Designing a minibinder for a Chitinophaga DUF4843 domain-containing protein

The target is a DUF4843 domain-containing protein from Chitinophaga.

Target sequence: MPKKLTLLAVAAFALLLAACKDDTDVTPKRKFISFKMDNKVMLSEQIHRAFYSPGDLTDADPTNDHSEMLITGYSYNRDVINLRITSPLPQLTPGIYTNAEFGTEMIMEMNPSLELVGADYNFGDLSITIHSMKDSVVVGEFNGTLVSMDDGSLKTISDGYFRVIYRNYP

Starting binder sequence: MKMKRFTFRTFDAKGKERTYVLALSDKGRFSVFLLLEPDEIEAGFPPYQSVGVSKDNLPLYDAVKEIIKKQ

Modelled complex:
């Protein structure tokens, strides 16, 4: 029986490799932002944009040595989803970014109530992990707790994910 | 924690009238956001961007004015 089990394991592994090869997939990799807010699924699939601003160490102005990524998405219900990632370094790299840094933030405007909820330097909790920035695509995960700016209620963010195309912003 | 939000218009350091949002807690901490204009939003920029936060030992009005003057 070990030879039959070994052959099945090799075949299963080969099928997994073939199934996981996105280079052979005729459909493009999906670009989207998704998360749960108080266990309700939120999705931005059709309308999202991102801008990347690396720092500039070549001039004498040290105030532009920081780098940032601006990610904006719109849900099907037209809620606005803003993620901003700020680093004191001139390049964003894979790693963990939190709202302990001024400018790392998540802001949402809910439709149709216009309720504004967010996490920033002063309010809430936010952790954003960048997994990759390659071929003008940024991929990452996020989680946290947003604070309603209208009444102070908390919204839990879990299972946050993004894969979005970014452009350099001069 | 209790929060209140105030939307207002005033002139930035360049003399341009802009819309701001003040998010204020009952403990006196606050954040100030710039609300972008429709043409900026259509270009794909986030509609709300933090431009400053509370600092210790300033009255609210003076702290907010200082933030906006540095825009």
């Amino acid at each position: 029986m070990p030879k039959k089990l070994t052959l099945l394991a090799v075949a299963a592994f080969a099928l997994l490799l073939a199934a996981c090869k996105d280079d052979t997939d005729v459909t493009p990799k999906r670009k989207f932002i998704s998360f749960k807010m108080d266990n309700k699924v939120m999705l931005s699939e059709q309308i999202h944009r991102a801008f990347y601003s690396p720092g500039d160490l070549t001039d004498a102005d040290p105030t532009n040595d920081h780098s940032e990524m601006l990610i904006t998405g719109y849900s099907y219900n037209r809620d606005v989803i803003n993620l901003r990632i700020t680093s004191p370094l001139p390049q964003l790299t894979p790693g963990i970014y939190t709202n302990a840094e001024f400018g790392t933030e998540m802001i949402m405007e809910m439709n149709p109530s216009l309720e504004l909820v967010g996490a920033d330097y002063n309010f809430g909790d936010l952790s954003i992990t960048i997994h990759s920035m390659k071929d003008s695509v940024v991929v990452g995960e996020f989680n946290g707790t947003l604070v309603s700016m209208d009444d102070g209620s908390l919204k839990t963010i879990s299972d946050g994910y993004f894969r979005v195309i970014y452009r350099n912003y001069p | 924690m209790k929060m209140k939000r105030f939307t207002f218009r005033t002139f930035d350091a360049k003399g341009k009238e802009r819309t701001y949002v003040l998010a204020l807690s009952d403990k006196g901490r606050f954040s100030v956001f710039l609300l972008l204009e429709p043409d900026e939003i259509e270009a794909g920029f986030p509609p709300y961007q933090s431009v400053g936060v509370s600092k210790d030992n300033l009255p609210l009005y003076d702290a907010v004015k200082e933030i906006i003057k540095k825009q």

Every structure and outcome here is computed, and none comes from a binding measurement.

Problem: Is S50P, in the binder's fourth strand, predicted to strengthen or weaken binding?

Solution: Neither; predicted binding stays about the same, and the starting sequence remains the working design. Ser50 uses its backbone to hydrogen-bond with target Arg84 and Glu105, and rests against Phe102. Proline, which lacks a backbone NH, loses the bonds but packs against these same residues, perhaps compensating.

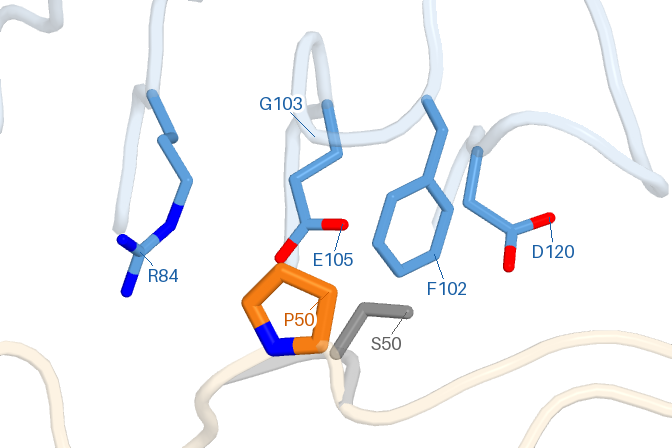
S50P near target Arg84, Phe102 and Glu105, with the old side chain gray, the new one orange and target residues blue. Each close-up shows one of several predicted models, with close polar atoms joined by dashes; the text goes by what most predictions agree on, which may be fewer bonds.

Problem: Can S54G, further along that strand, out-bind the working design?

Solution: Yes, it is predicted to, and the replacement is carried forward. Ser54 hydrogen-bonds to target Asn122, and Gly54 keeps that partner through its backbone. Glycine's flexibility may let the chain meet this target loop more comfortably.

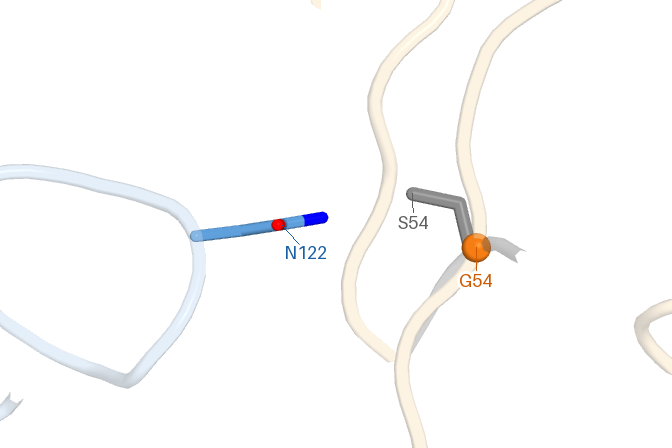
S54G beside target Asn122.

Problem: How does S50L alter the way the binder recognises the target?

Solution: Predicted recognition worsens greatly. Where Ser50 sits against target Arg84, Phe102 and Glu105, the leucine design yields no reliable bound structure. A bulky hydrophobic group may fit poorly beside these charged residues, though there are no new contacts to confirm it.

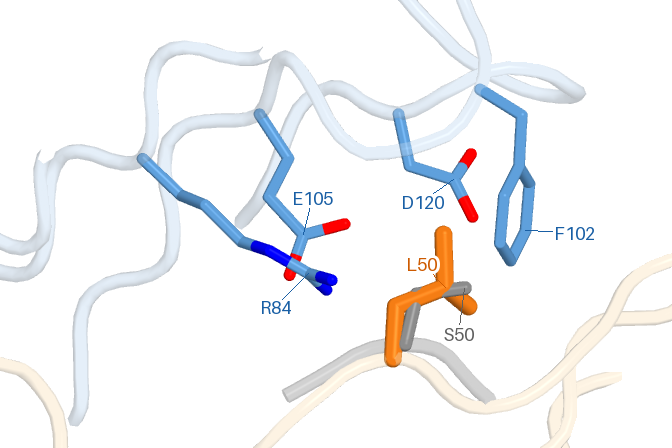
S50L overlaid on the earlier design's pose, near target Arg84, Phe102 and Glu105.

Problem: Is A23E, in the binder's second strand, predicted to strengthen or weaken binding?

Solution: It is predicted to weaken it sharply. Ala23 lies against target Met149, and with glutamate the binder cannot be placed with confidence. Pressing a longer, charged side chain against a hydrophobic methionine is probably costly.

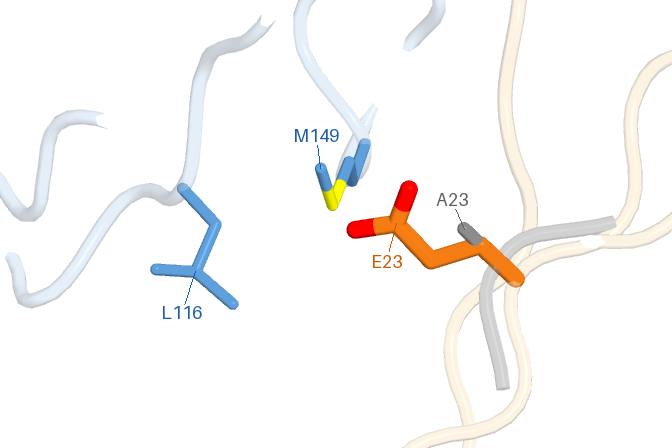
A23E overlaid on the earlier design's pose, near target Leu116 and Met149.

Problem: Can A23Y out-bind the working design?

Solution: No, it falls far short in the prediction. Tyrosine is uncharged and could in principle pack on target Met149, as alanine does, yet the complex again becomes uncertain. Taken with glutamate, this suggests that position 23 has room only for a small side chain.

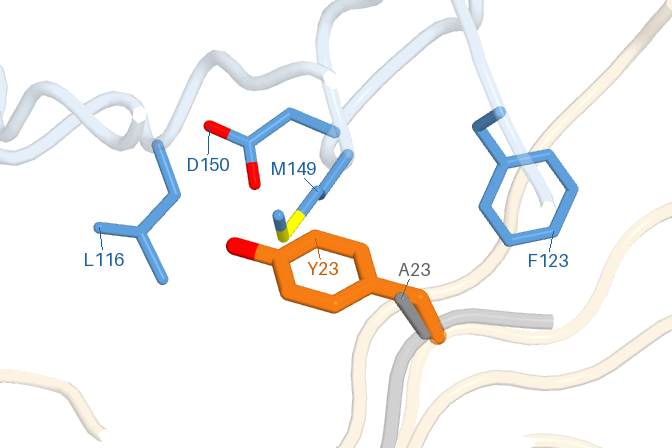
A23Y overlaid on the earlier design's pose, near target Leu116, Phe123 and Met149.

Problem: How does F33Y, in the binder's third strand, alter recognition of the target?

Solution: Predicted recognition is essentially unchanged, so Phe33 stays. Its ring packs on target Ile107 and Met149. Tyrosine keeps Ile107, gives up Met149 and hydrogen-bonds to Asp120, apparently an even trade of hydrophobic contact for polar contact.

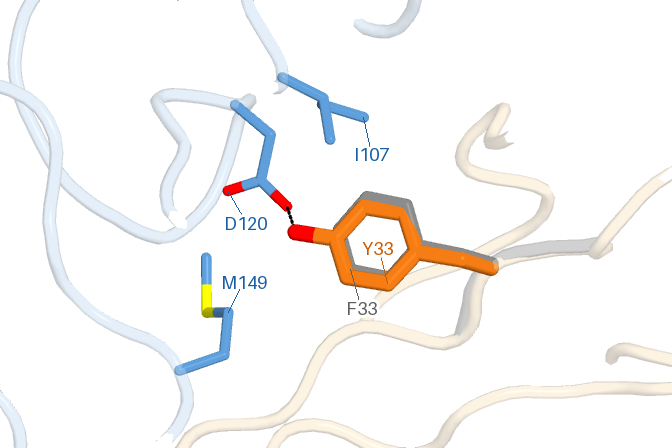
F33Y among target Ile107, Asp120 and Met149.

Problem: Is S25F, in the binder's second strand, predicted to strengthen or weaken binding?

Solution: It is predicted to weaken it greatly. Ser25 nestles against target Phe123, whereas the phenylalanine design has no dependable binding position. Aromatic rings can pair well, but binder Met1, Met3, Arg29 and Ser31 already surround Phe123, probably leaving too little space.

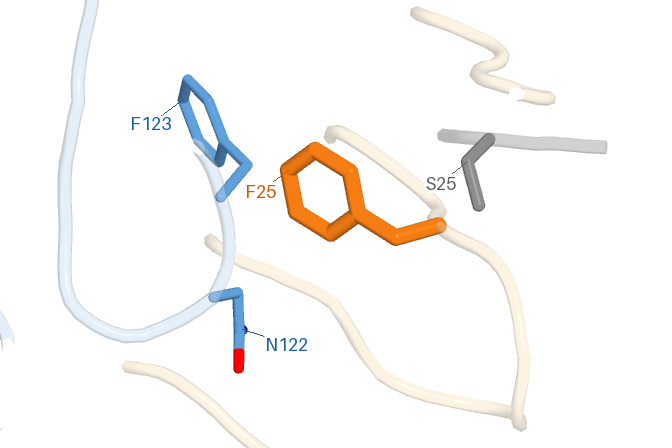
S25F near target Asn122 and Phe123.

Problem: Can S50A out-bind the working design?

Solution: No, it is predicted to bind far more weakly. No trustworthy complex emerges, although alanine is small and could in principle keep serine's backbone bonds to target Arg84 and Glu105. Bulk alone therefore cannot account for position 50, and the contacts do not explain why proline is tolerated while alanine and leucine are not.

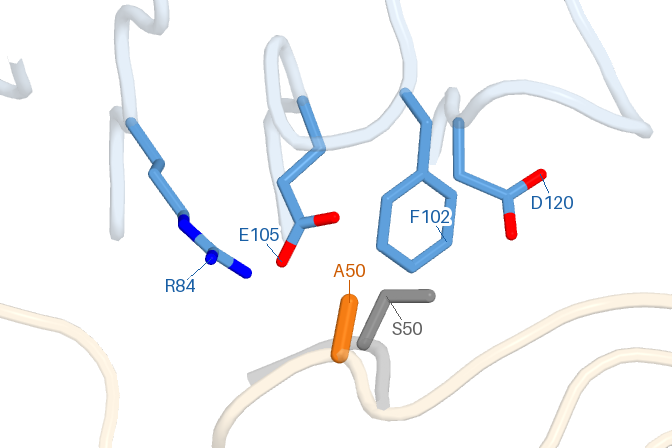
S50A overlaid on the earlier design's pose, near target Arg84, Phe102 and Glu105.

Problem: How does E42A, in the binder loop before the fourth strand, alter recognition of the target?

Solution: Predicted recognition stays much the same, and Glu42 is retained. The glutamate only grazes target Arg49, and alanine makes no lasting contact. With the loop in this arrangement, the opposite charges seem to contribute little.

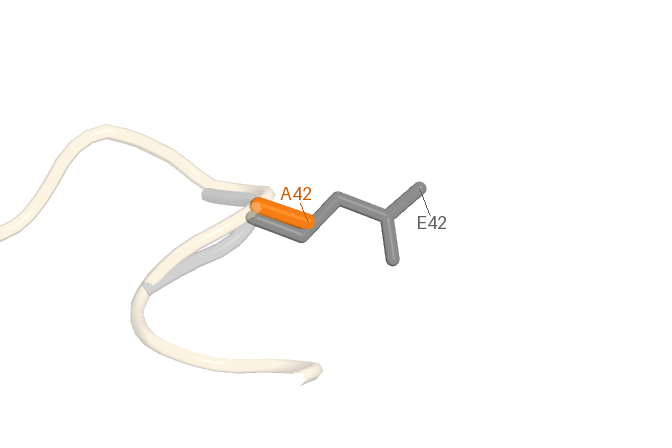
E42A, with no target residue close enough to be drawn.

Problem: Is V51A, in the binder's fourth strand, predicted to strengthen or weaken binding?

Solution: It is predicted to weaken it. Valine and alanine both merely brush target Phe102, so the contacts offer no explanation. Valine's branched side chain favors strand geometry and may help hold this part of the binder in shape.

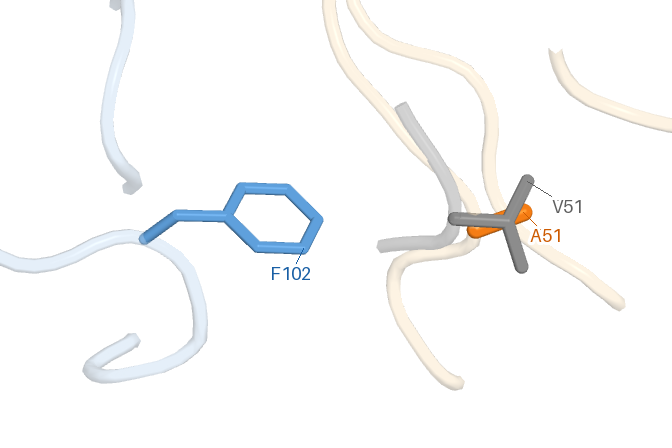
V51A near target Phe102.

Problem: Can Y48F, in the same strand, out-bind the working design?

Solution: No, its predicted binding is far weaker. Tyr48 packs on target Ile107, Glu109 and Leu116 and hydrogen-bonds to Glu109. Phenylalanine keeps the packing and adds a backbone bond to Asn82, but lacks the hydroxyl for Glu109. That loss is a plausible cause, although nearby contacts shift too: binder Phe45 leaves target Phe51, and binder Pro46 leaves Asn82.

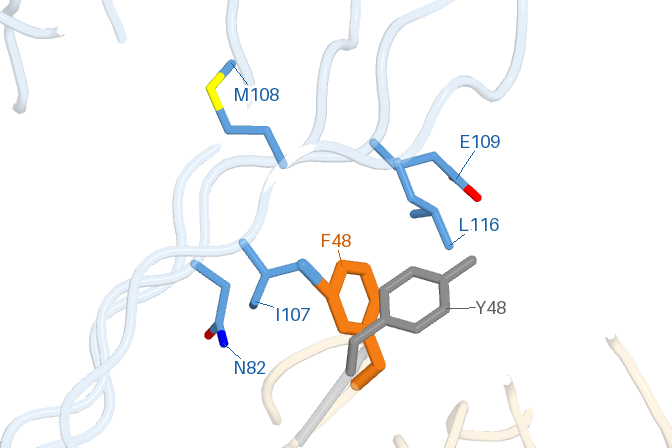
Y48F among target Asn82, Ile107, Glu109 and Leu116.

Problem: How does R5F, in the binder's first strand, alter recognition of the target?

Solution: Predicted recognition becomes much worse. Arg5 forms a salt bridge with target Asp150, hydrogen-bonds to the backbone of Leu114, and packs on Leu116 and Met149. The phenylalanine design cannot be positioned reliably, probably because a ring supplies neither the charge nor the side-chain hydrogen bonding.

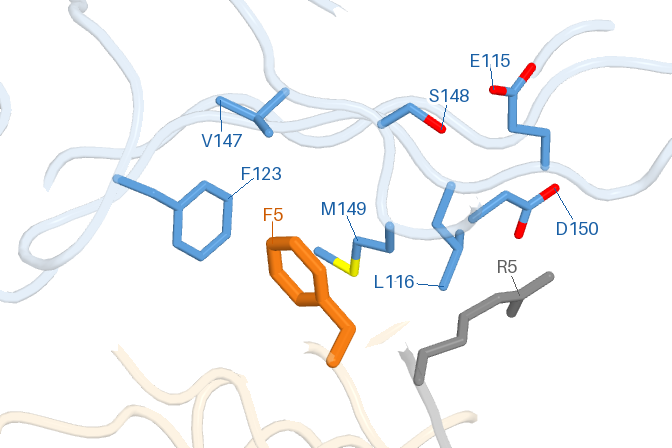
R5F near target Leu116, Met149 and Asp150.

Problem: Is F45A, in the loop before the binder's fourth strand, predicted to strengthen or weaken binding?

Solution: It is predicted to weaken it markedly. Phe45 packs against the rings of target Phe51 and Tyr169, while alanine keeps no persistent contact. Neighboring Pro46 also loses target Asn82, suggesting that the large side chain anchors the loop.

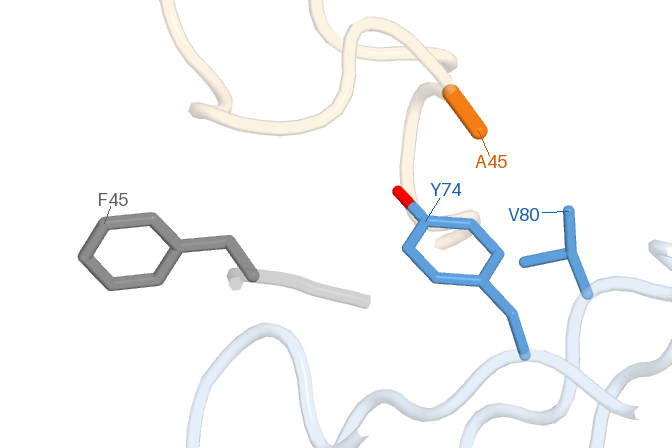
F45A near target Tyr74 and Val80, with the old binder overlaid on the new pose.

Problem: Can P47V, at the start of the binder's fourth strand, out-bind the working design?

Solution: Yes, it can in the prediction, and it joins S54G in the working design. Pro47 rests on target Val80; valine instead meets Thr72 and Asn82. Binder Val21 gains target Leu116, and binder Phe33 gains Asp120. The loop rearranges too, with binder Glu42 reaching target Phe51 while Phe45 leaves both Phe51 and Tyr169. A strand-favoring residue may seat this segment better, so the benefit need not come from valine's own contacts.

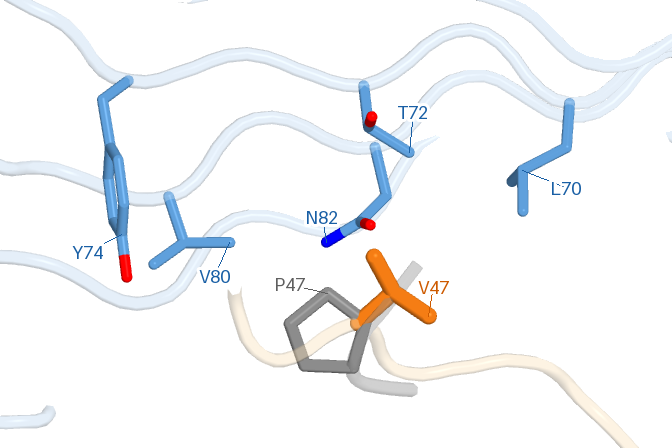
P47V among target Leu70, Thr72, Val80 and Asn82.

Problem: How does Y48N alter the way the binder recognises the target?

Solution: Predicted recognition worsens. Tyr48 packs on target Leu116 in the working design, whereas the shorter asparagine only skims residues such as Ile107 and Glu109. Binder Arg5 also loses Leu116 and its backbone bond with Met149. Since neither phenylalanine nor asparagine matches tyrosine, the position seems to need both the ring and its polar tip.

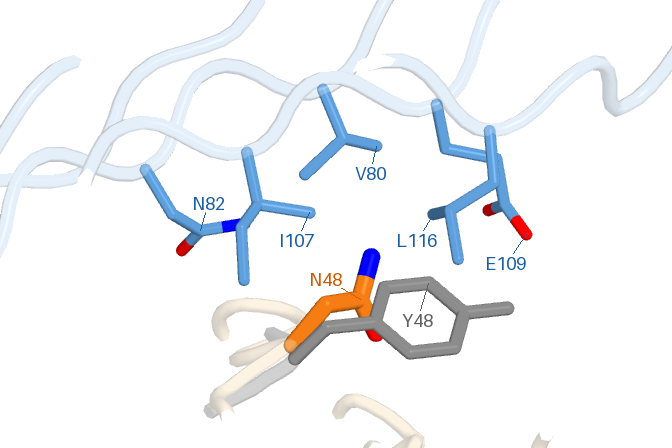
Y48N near target Asn82, Ile107, Glu109 and Leu116.

Problem: Is G44I, in the loop before the binder's fourth strand, predicted to strengthen or weaken binding?

Solution: Neither; predicted binding is about level, and Gly44 stays. Glycine makes no consistent contact, while isoleucine packs on target Ile47 and Arg49. However, binder Arg5 loses its hold on target Leu116 and Met149, which may cancel the gain.

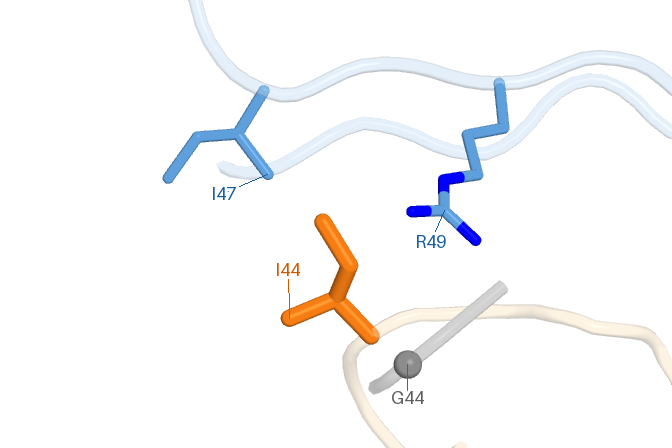
G44I beside target Ile47 and Arg49.

Problem: Can P46L, in the same loop, out-bind the working design?

Solution: Yes, it is expected to bind more strongly, and the replacement is kept. Pro46 has only a faint contact with target Val80. Leucine packs on that valine and makes backbone hydrogen bonds to Tyr74 and Asn82. Binder Ile41 also gains target Phe51, Glu42 forms a salt bridge with Arg49, and Gly44 bonds to Tyr74, although binder Ala43 loses a backbone bond to Arg49. Removing proline frees a backbone NH and probably lets the loop settle closer.

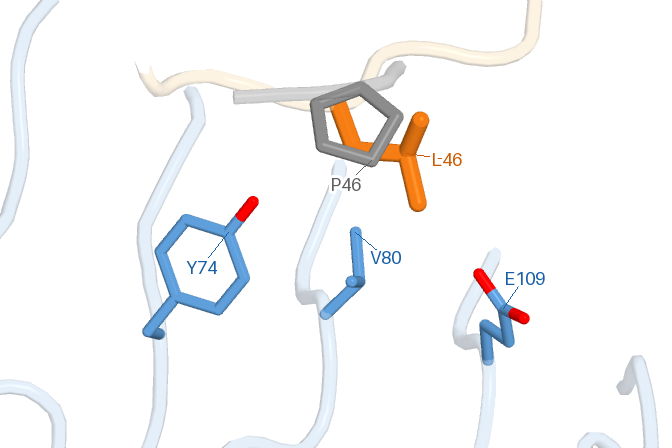
P46L near target Tyr74, Val80 and Glu109.

Problem: How does V47P alter the way the binder recognises the target?

Solution: Predicted recognition worsens, so Val47 stays. Valine now packs on target Leu70 and Thr72, while proline meets Thr72 and Asn82. Binder Leu46 loses both its packing on Val80 and its backbone bond to Asn82. Proline thus trails valine with either neighbor at position 46, plausibly because its ring restricts the backbone here.

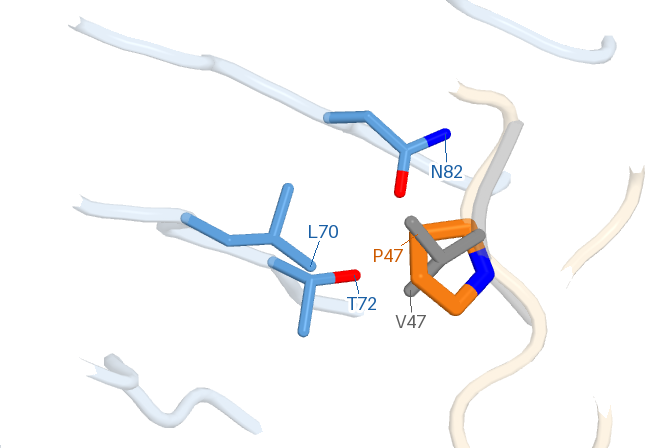
V47P among target Leu70, Thr72 and Asn82.

The best design overall carries P46L+P47V+S54G. It is predicted to bind far better than the starting design, with a confidently modelled interface.

Final binder sequence: MKMKRFTFRTFDAKGKERTYVLALSDKGRFSVFLLLEPDEIEAGFLVYQSVGVGKDNLPLYDAVKEIIKKQ

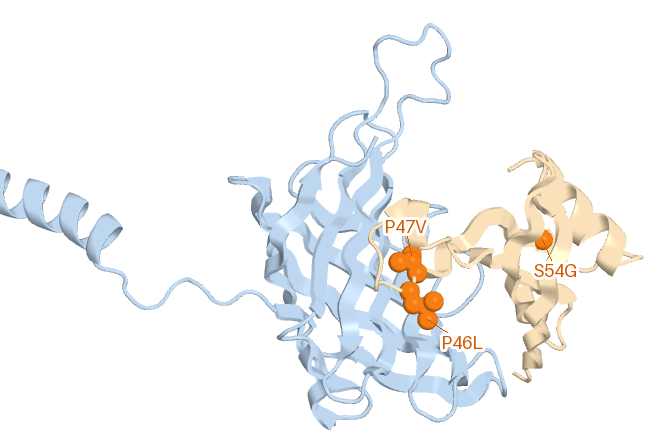
The whole final complex, with the target pale blue, the binder pale orange and side chains that differ from the start as orange spheres.

The predictions favor a close fit around target Phe123 and Met149. Binder Ala23 and Ser25 are best left small, with an aromatic residue at 33 and arginine at 5 to reach target Asp150 and the Leu114 backbone. Binder Met1 and Met3 also cover this patch, though replacements there are untested.

Along the binder's fourth strand, the predictions favor valine at 47 against target Leu70 and Thr72, and tyrosine at 48 to lie on Ile107 and Leu116 while bonding to Glu109. They also favor serine or proline at 50, valine at 51, and glycine at 54 beside target Asn122. In the preceding loop, they favor leucine at 46 against target Val80, with its backbone free to bond to Tyr74 and Asn82, and phenylalanine at 45, which ends up against target Ile47, His48, Arg49 and Thr72.

On the same computed evidence, the things to avoid are large side chains at binder positions 23 and 25, proline at 46 or 47, alanine at 45, 50 or 51, leucine at 50, and replacements that remove the charge of Arg5 or the ring or hydroxyl of Tyr48.